User: The target is a response regulatory domain-containing protein from Bacteroidota.

Target sequence: MTLSSYRVLIVDDNPTFAKALTMLIRSVLGAKLSVLDVATNGKEAIEKALKDERYNVIFMDVNMPEMDGIAATQIINRSLYRDTKIIAVSFLKDINTVKAMLESGAENFLYKDKLTIESIEKVFDISNKFEEKPL

Starting nanobody, numbered sequentially along the chain: QVQLQESGGGLVQAGGSLRLSCAASGTTVSNYHMGWYRQAPGKEREFVATITSDGVTVYADSVKGRFTISRDNAKNTVYLQMNSLKPEDTAVYYCAVFSVINPGADYWGQGTQVTVSS

The two are predicted to dock like this:
């Protein structure tokens, strides 16, 4: 009954963080992780996210060169990609950044320095997949 | 008050070309990402192309190589050059702008019909 295959996109220009987040997601999902891809800027993120094979979850960094995460989130969200959850991640803690990401269509905003297995589990909680509000 | 006006739609034979324009009024577009979307009968609205405030372009796979988005900030206008048109491109095309400064301040045009006959 539970279709437990996740396709995940990490969008971050910092390879150290992308690797750390990858390991955290693998720890939470294990065999449920079907695909994990990394994009290093907003343009690449849009190109990957709008292909026929959809991601279930996108972790979107806010600050990136060329095209930032706010712009990328707006464009993906406005492109009728309804089954994809966008989770903002950032070291920035100011209220305007949080507001901008949520208004652009991010479902939740997580601080990079406070990510835990528990916080990632809530993103992927199978009993409440895409219906439960993230932390 | 921001308003968007599309023009350039119409009926064209397969293989032909059209150029859509979208003129903005009530703001300067320099602080906006601008884009084109389309909705075919019986389908959901889909992304076609975007050009960011600083000129980065992104295209849907279905239109890459055939469509070109551009902007002219001095004329407050975004363009979509559509070449090698196919019947599958038949849709209402919408212009949209998304504020860089106030994300969530979106504006959409009323759309222009493009019909590609076989």
């Amino acid at each position: 009954m539970t279709l437990s295959s996740y396709r995940v996109l990490i969008v971050d220009d910092n390879p150290t963080f992308a690797k750390a987040l990858t390991m955290l997601i693998r720890s939470v999902l294990g065999a449920k992780l079907s695909v994990l891809d990394v994009a290093t800027n907003g343009k690449e993120a849009i190109e990957k996210a709008l292909k026929d094979e959809r991601y279930n979850v996108i972790f979107m960094d806010v600050n990136m060169p060329e095209m930032d995460g706010i712009a990328a989130t707006q464009i993906i969200n406005r492109s009728l990609y309804r089954d994809t959850k966008i989770i903002a991640v950032s070291f920035l803690k100011d209220i305007n950044t949080v507001k901008a990401m949520l208004e652009s269509g991010a479902e939740n905003f997580l601080y990079k320095d406070k990510l835990t297995i528990e916080s990632i589990e809530k993103v992927f909680d199978i009993s409440n997949k895409f219906e439960e509000k993230p932390l | 008050q921001v308003q968007l006006q599309e023009s350039g739609g119409g009926l064209v034979q397969a293989g032909g070309s059209l150029r859509l324009s979208c003129a903005a009024s009530g703001t300067t577009v320099s602080n906006y990402h601008m884009g084109w979307y389309r909705q075919a009968p019986g389908k959901e609205r889909e992304f076609v192309a975007t050009i960011t405030s600083d000129g980065v372009t992104v295209y849907a796979d279905s239109v890459k190589g055939r469509f070109t988005i551009s902007r002219d900030n001095a004329k407050n206008t975004v363009y979509l050059q559509m070449n090698s048109l196919k019947p599958e491109d038949t849709a209402v095309y919408y212009c949209a702008v998304f504020s860089v400064i106030n994300p969530g301040a979106d504006y959409w045009g009323q759309g222009t019909q493009v019909t590609v006959s076989s």

Reply: Every structure and outcome here comes from computation, not from measurement.

User: Which way does T52->V shift the binder's affinity?

Reply: Downward; predicted affinity drops. T52 in CDR2 only grazes target M67, and with valine no reliable complex emerges, leaving the cause unclear. The starting design remains the parent.

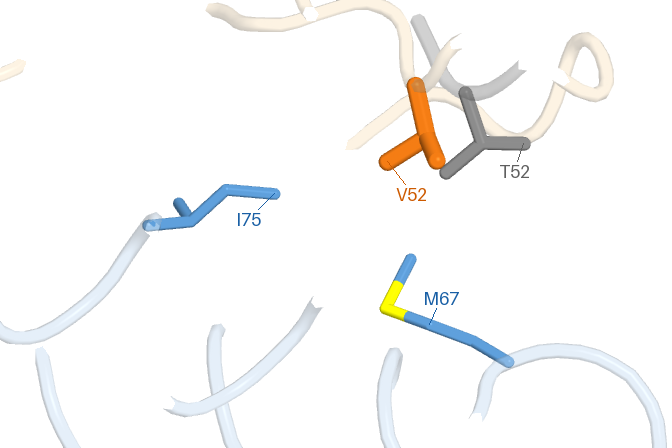
T52->V is shown with the old side chain gray, the new one orange, and target M67 and I75 blue. In every panel, a dashed line is a polar contact in that particular model; the description keeps to bonds found in a majority of the models.

User: Does the M34->N candidate hold onto the target as well as the parent?

Reply: No, it is predicted to hold far less well. M34 in CDR1 has no stable target contact, yet the candidate's placement becomes uncertain. This position usually faces the nanobody's core, which a polar asparagine may disturb.

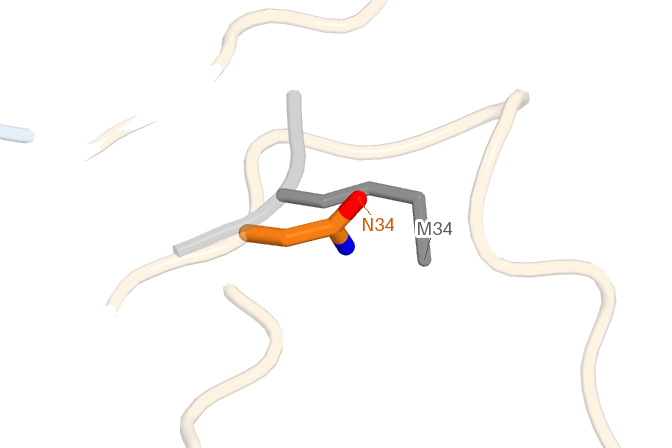
M34->N is shown with no target residue close enough to draw.

User: True or false: T52->I/I101->L/N102->S would cost some binding.

Reply: True, predicted binding falls. T52 brushes target M67, while I101 and N102 in CDR3 make no lasting contact. The candidate has no dependable bound structure, and no single change can be blamed.

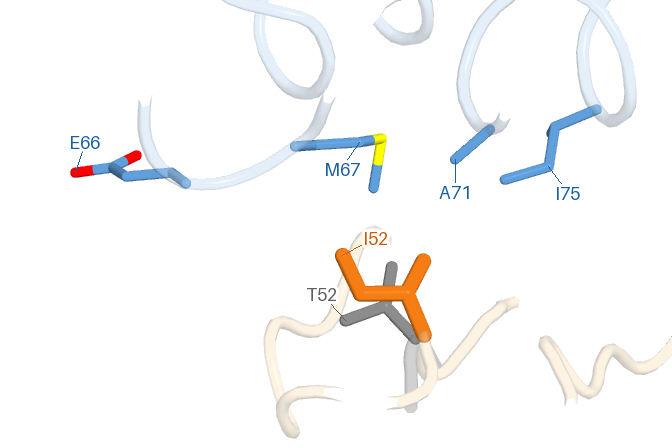
T52->I is shown with target E66, M67, A71 and I75.

User: Where does S99->Y move affinity?

Reply: Sharply downward, by prediction. S99 in CDR3 lightly touches target Q74. With tyrosine the binding geometry is unresolved, perhaps because the loop cannot accommodate the ring.

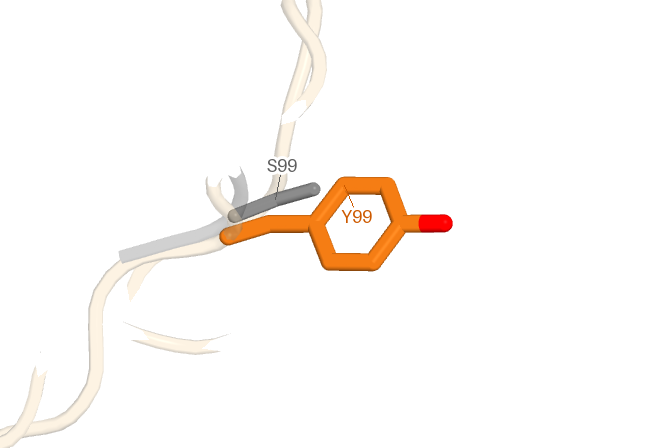
S99->Y is shown with no target residue in drawing range.

User: Does T50->V hold on as well as the parent?

Reply: Yes, and it is predicted to hold far better. Both residues at this CDR2 position rest against target I75. Valine replaces a hydroxyl with a methyl at nearly the same size, which probably suits that hydrophobic neighbor. This candidate becomes the parent.

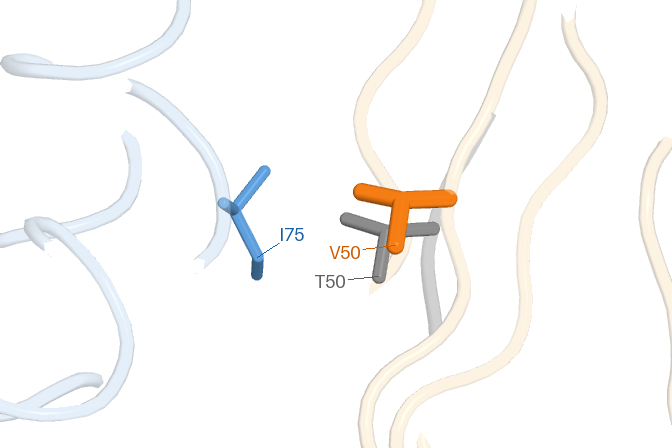
T50->V is shown with target I75.

User: True or false: S99->Y would cost this new parent some binding.

Reply: True, and the predicted loss is large. S99 now makes a backbone hydrogen bond to target Q74, while tyrosine again leaves the complex uncertain. Its bulk may distort the loop.

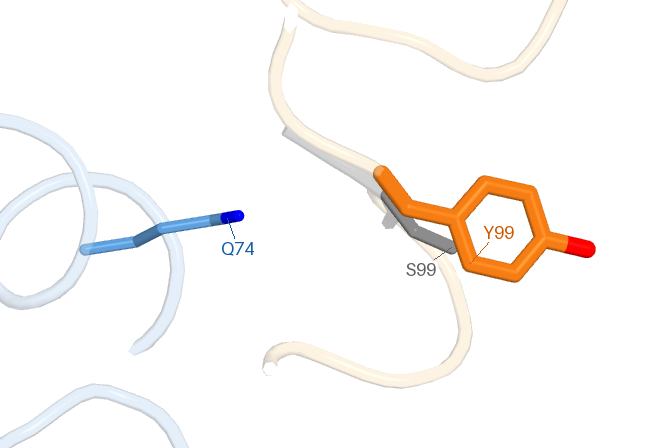
S99->Y is shown with target Q74.

User: Which direction does affinity take with M34->N/T52->I/I101->L?

Reply: Steeply downward in the prediction. I52 sits against target M67, where threonine skimmed M67 and I75; positions 34 and 101 still lack stable contacts. Binder H33 gains a hydrogen bond to target Q74, and binder F98 shifts from Q74 to I75. These contacts hardly explain the drop. M34->N is a suspect, having hurt alone, but is not isolated here.

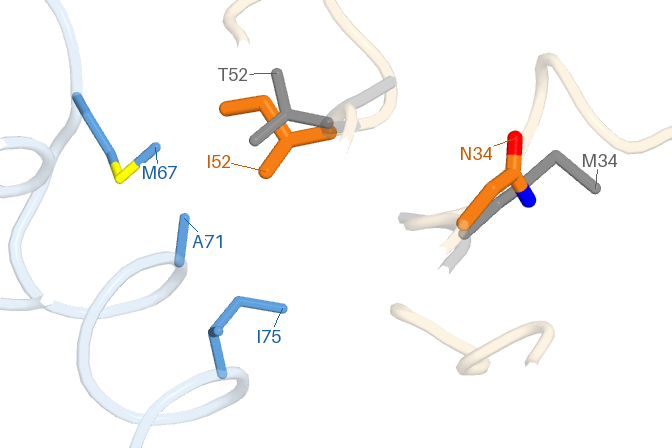
T52->I and M34->N are shown with target M67, A71 and I75.

User: Does F98->L keep the parent's grip?

Reply: No, its modelled grip is much weaker. F98 in CDR3 lies against target Q74 and R78, and the leucine candidate cannot be placed reliably. A flat aromatic face probably supports those long side chains better.

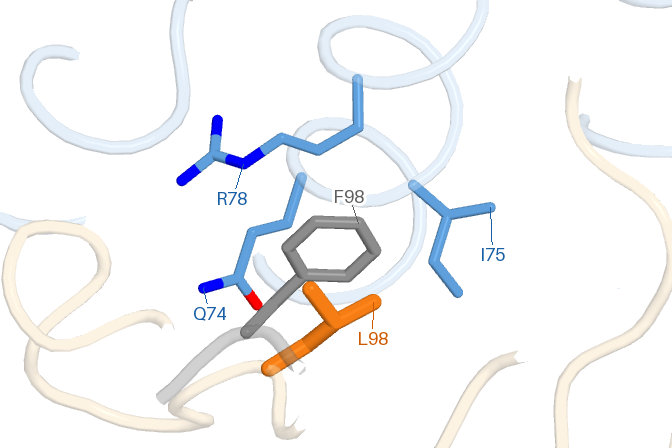
F98->L is shown with target Q74, I75 and R78.

User: True or false: D106->S would sacrifice binding.

Reply: True, predicted binding falls greatly. D106 in CDR3 presses against target R78 and forms a salt bridge with it; the neutral serine scarcely reaches it. Binder G104 gains a backbone hydrogen bond to R78, apparently a poor substitute for the charge pair.

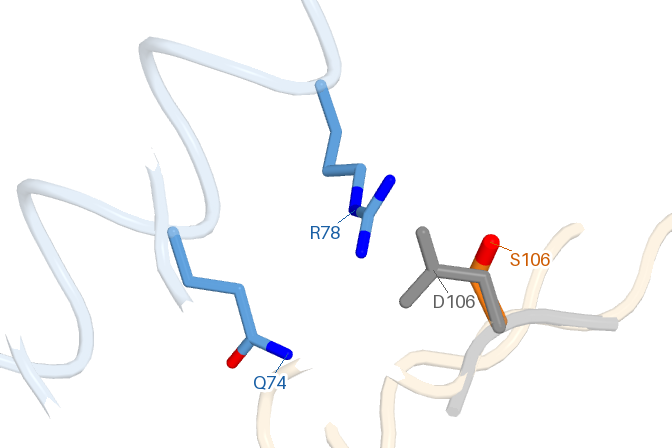
D106->S is shown with target Q74 and R78.

User: How does V56->D/F98->L/P103->I shift affinity?

Reply: Far downward, as computed. In the parent, V56 in CDR2 meets target M67, F98 meets target Q74 and R78, and P103 in CDR3 meets target E103 and S104. The candidate yields no trustworthy complex. F98->L already hurts alone, so the other changes cannot be judged.

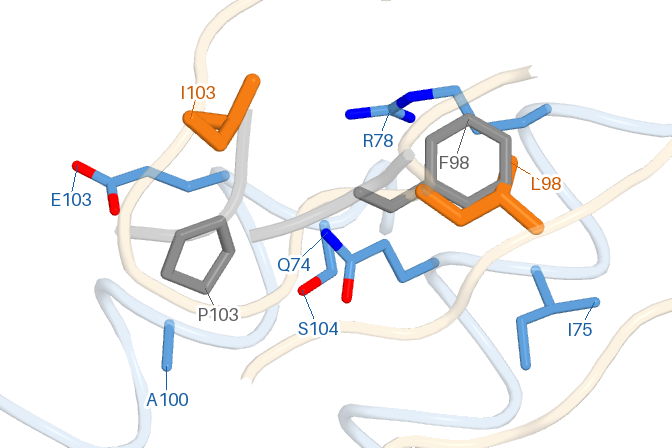
P103->I and F98->L are overlaid on the parent's pose with target Q74, I75, R78, A100, E103 and S104.

User: Does D54->N/I101->L/N102->S hold on as well as the parent?

Reply: Yes, and better, by prediction. D54 in CDR2 only grazes target E66, whereas N54 hydrogen bonds to its backbone. Position 101 still makes no stable contact, and S102 gives up a faint touch on target E103. Replacing an acid near a glutamate with a hydrogen bond donor plausibly helps, though no candidate isolates it. All three changes enter the parent.

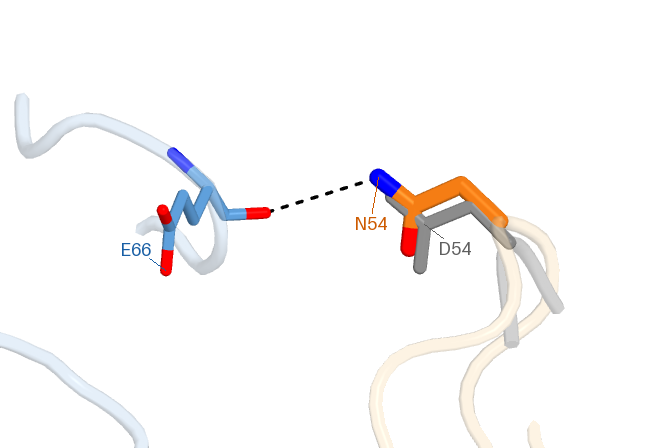
D54->N is shown with target E66.

User: True or false: binder G104->S would cost some binding.

Reply: False; it gains predicted binding. This CDR3 glycine skims target Q74, R78 and E103, and serine skims only the latter two. However, neighboring binder P103 gains backbone hydrogen bonds to Q74 and R78, suggesting that the less flexible serine favors a useful loop shape. The change is carried forward.

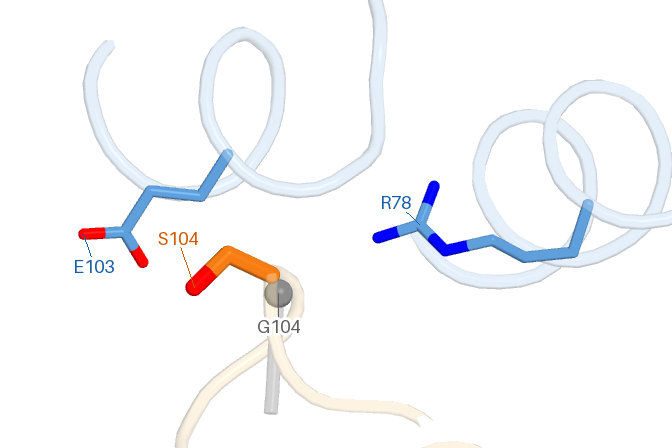
G104->S is shown with target R78 and E103.

User: Which way does S99->L send affinity?

Reply: Downward, with a large predicted drop. Serine's backbone hydrogen bonds to target Q74, while leucine gives no convincing bound arrangement. As with tyrosine, size may be the problem.

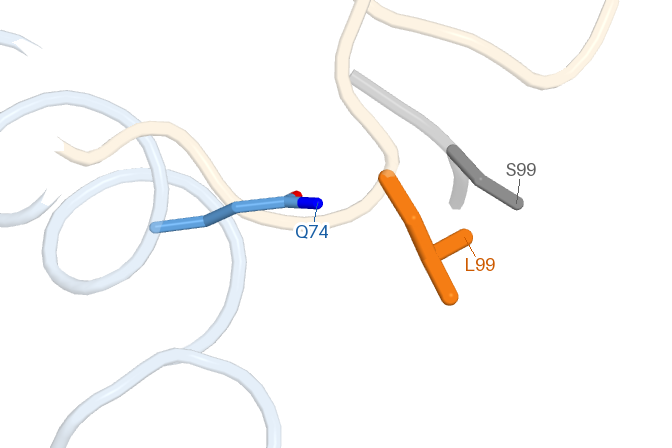
S99->L is overlaid on the parent's pose with target Q74.

User: Does S99->R hold the target as well as the parent does?

Reply: No, it is expected to hold far less well. The backbone bond to target Q74 dwindles to a slight touch. Binder T52 settles against target M67, but binder V56 leaves it, Y37 loses its hydrogen bond to target S79, and E44 its salt bridge to target R82. A large residue here seems to shift the wider interface.

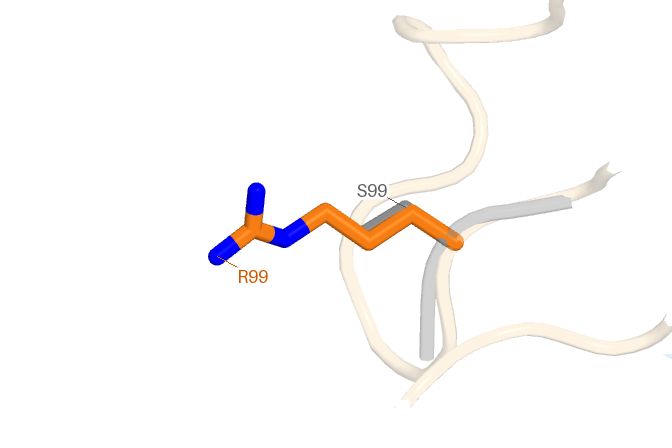
S99->R is shown with the parent laid onto the new pose and no target residue near enough to draw.

User: True or false: T52->R would weaken binding.

Reply: True, and severely so in the prediction. T52 lightly contacts target M67 and I75; with arginine, the binder's placement is uncertain. A long, charged side chain may fit poorly here. Since valine also fares worse, threonine's hydroxyl may matter as well as its size.

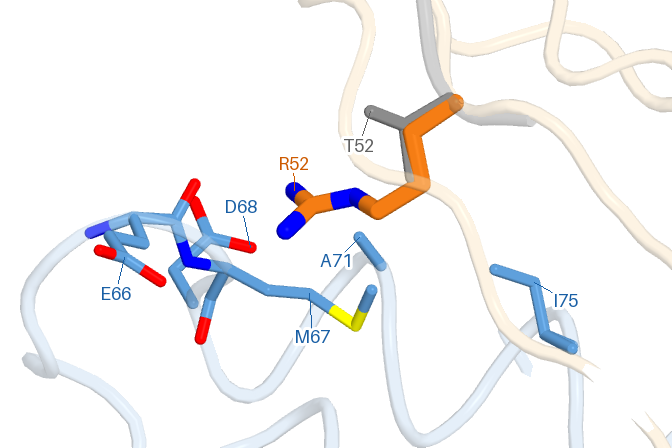
T52->R is overlaid on the parent's pose with target E66, M67, D68, A71 and I75.

User: Where does H33->L/P103->K/A105->T take affinity?

Reply: Far downward, as modelled. L33 in CDR1 keeps histidine's contact with target A71 and adds Q74. K103 merely brushes target E103, losing proline's packing against target E103 and S104 and its backbone bonds to Q74 and R78. T105 in CDR3 loses alanine's light touches on that pair. Binder F98 leaves Q74, although Y37 and V56 gain contacts with target R78 and K43, respectively. Losing the rigid proline is a plausible but unisolated cause.

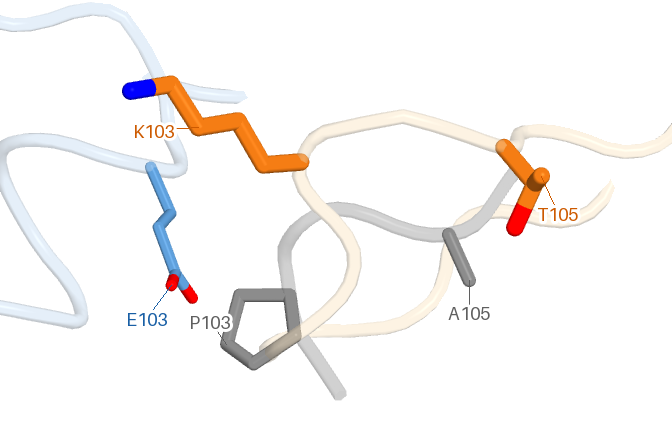
P103->K and A105->T are shown with target E103, the parent laid onto the new pose.

User: Does A105->T alone hold on as well as the parent?

Reply: Yes, predicted binding is about the same. Both residues just graze target Q74 and R78. The salt bridge from binder E44 to target R82 disappears without evident cost. The parent keeps alanine.

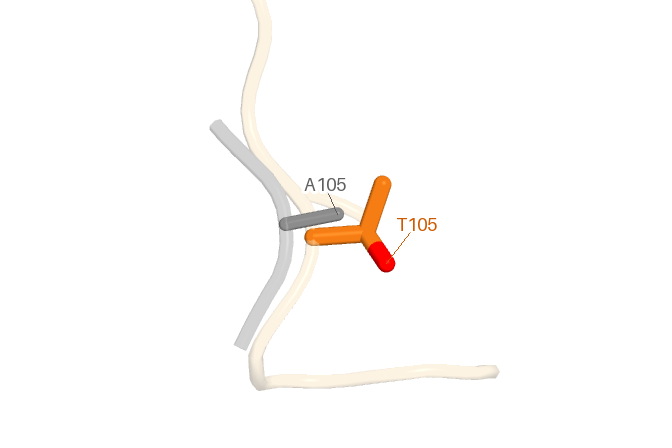
A105->T is shown with no target residue close enough to draw.

User: True or false: F98->N would give up some binding.

Reply: True, the computed loss is large. N98 still lies against target Q74 and trades packing on R78 for a hydrogen bond. R78 gains contacts with binder Y37, W108 and the V97 backbone but loses its bond to the P103 backbone, and binder E44 loses its salt bridge to target R82. The added contacts apparently cannot replace the aromatic ring.

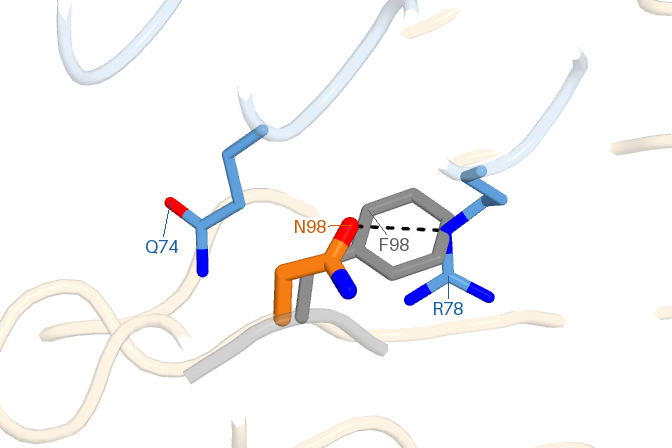
F98->N is shown with target Q74 and R78.

User: Which design is best overall?

Reply: The one carrying T50->V/D54->N/I101->L/N102->S/G104->S, predicted to bind far better than the start.

Final sequence: QVQLQESGGGLVQAGGSLRLSCAASGTTVSNYHMGWYRQAPGKEREFVAVITSNGVTVYADSVKGRFTISRDNAKNTVYLQMNSLKPEDTAVYYCAVFSVLSPSADYWGQGTQVTVSS

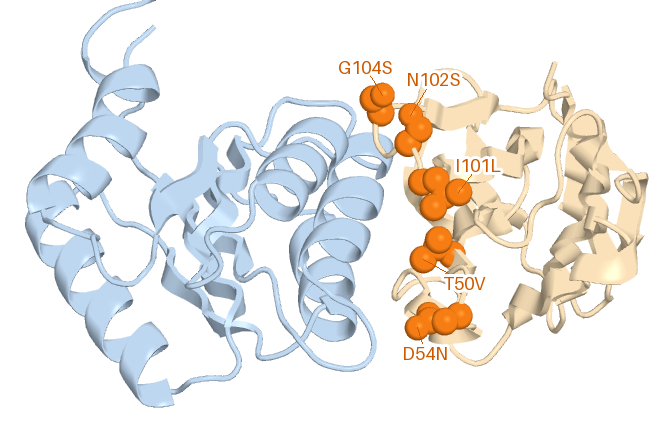
The final complex is shown with the target pale blue, the binder pale orange, and side chains that differ from the start as orange spheres.

User: What does this target want from a binder?

Reply: The predictions favor a close fit to the target helix bearing Q74, I75 and R78. On the binder, that means hydrophobic V50 against I75, aromatic F98 against Q74 and R78, and acidic D106 paired with R78. They also favor a CDR3 whose backbone bonds to this helix, with small S99, serine over glycine at 104, and probably proline at 103.

In CDR2, they favor keeping T52 and, less certainly, a neutral N54 beside target E66. Binder F47 against target I46 and L50, V58 against target K43 and I46, and salt bridges from D61 and K64 to target K51 and E47 extend the modelled interface, though no candidate tests them.

The predictions argue against bulk at binder position 99, removing the ring at 98 or the charge at 106, valine or arginine at 52, and asparagine in place of the probably buried M34.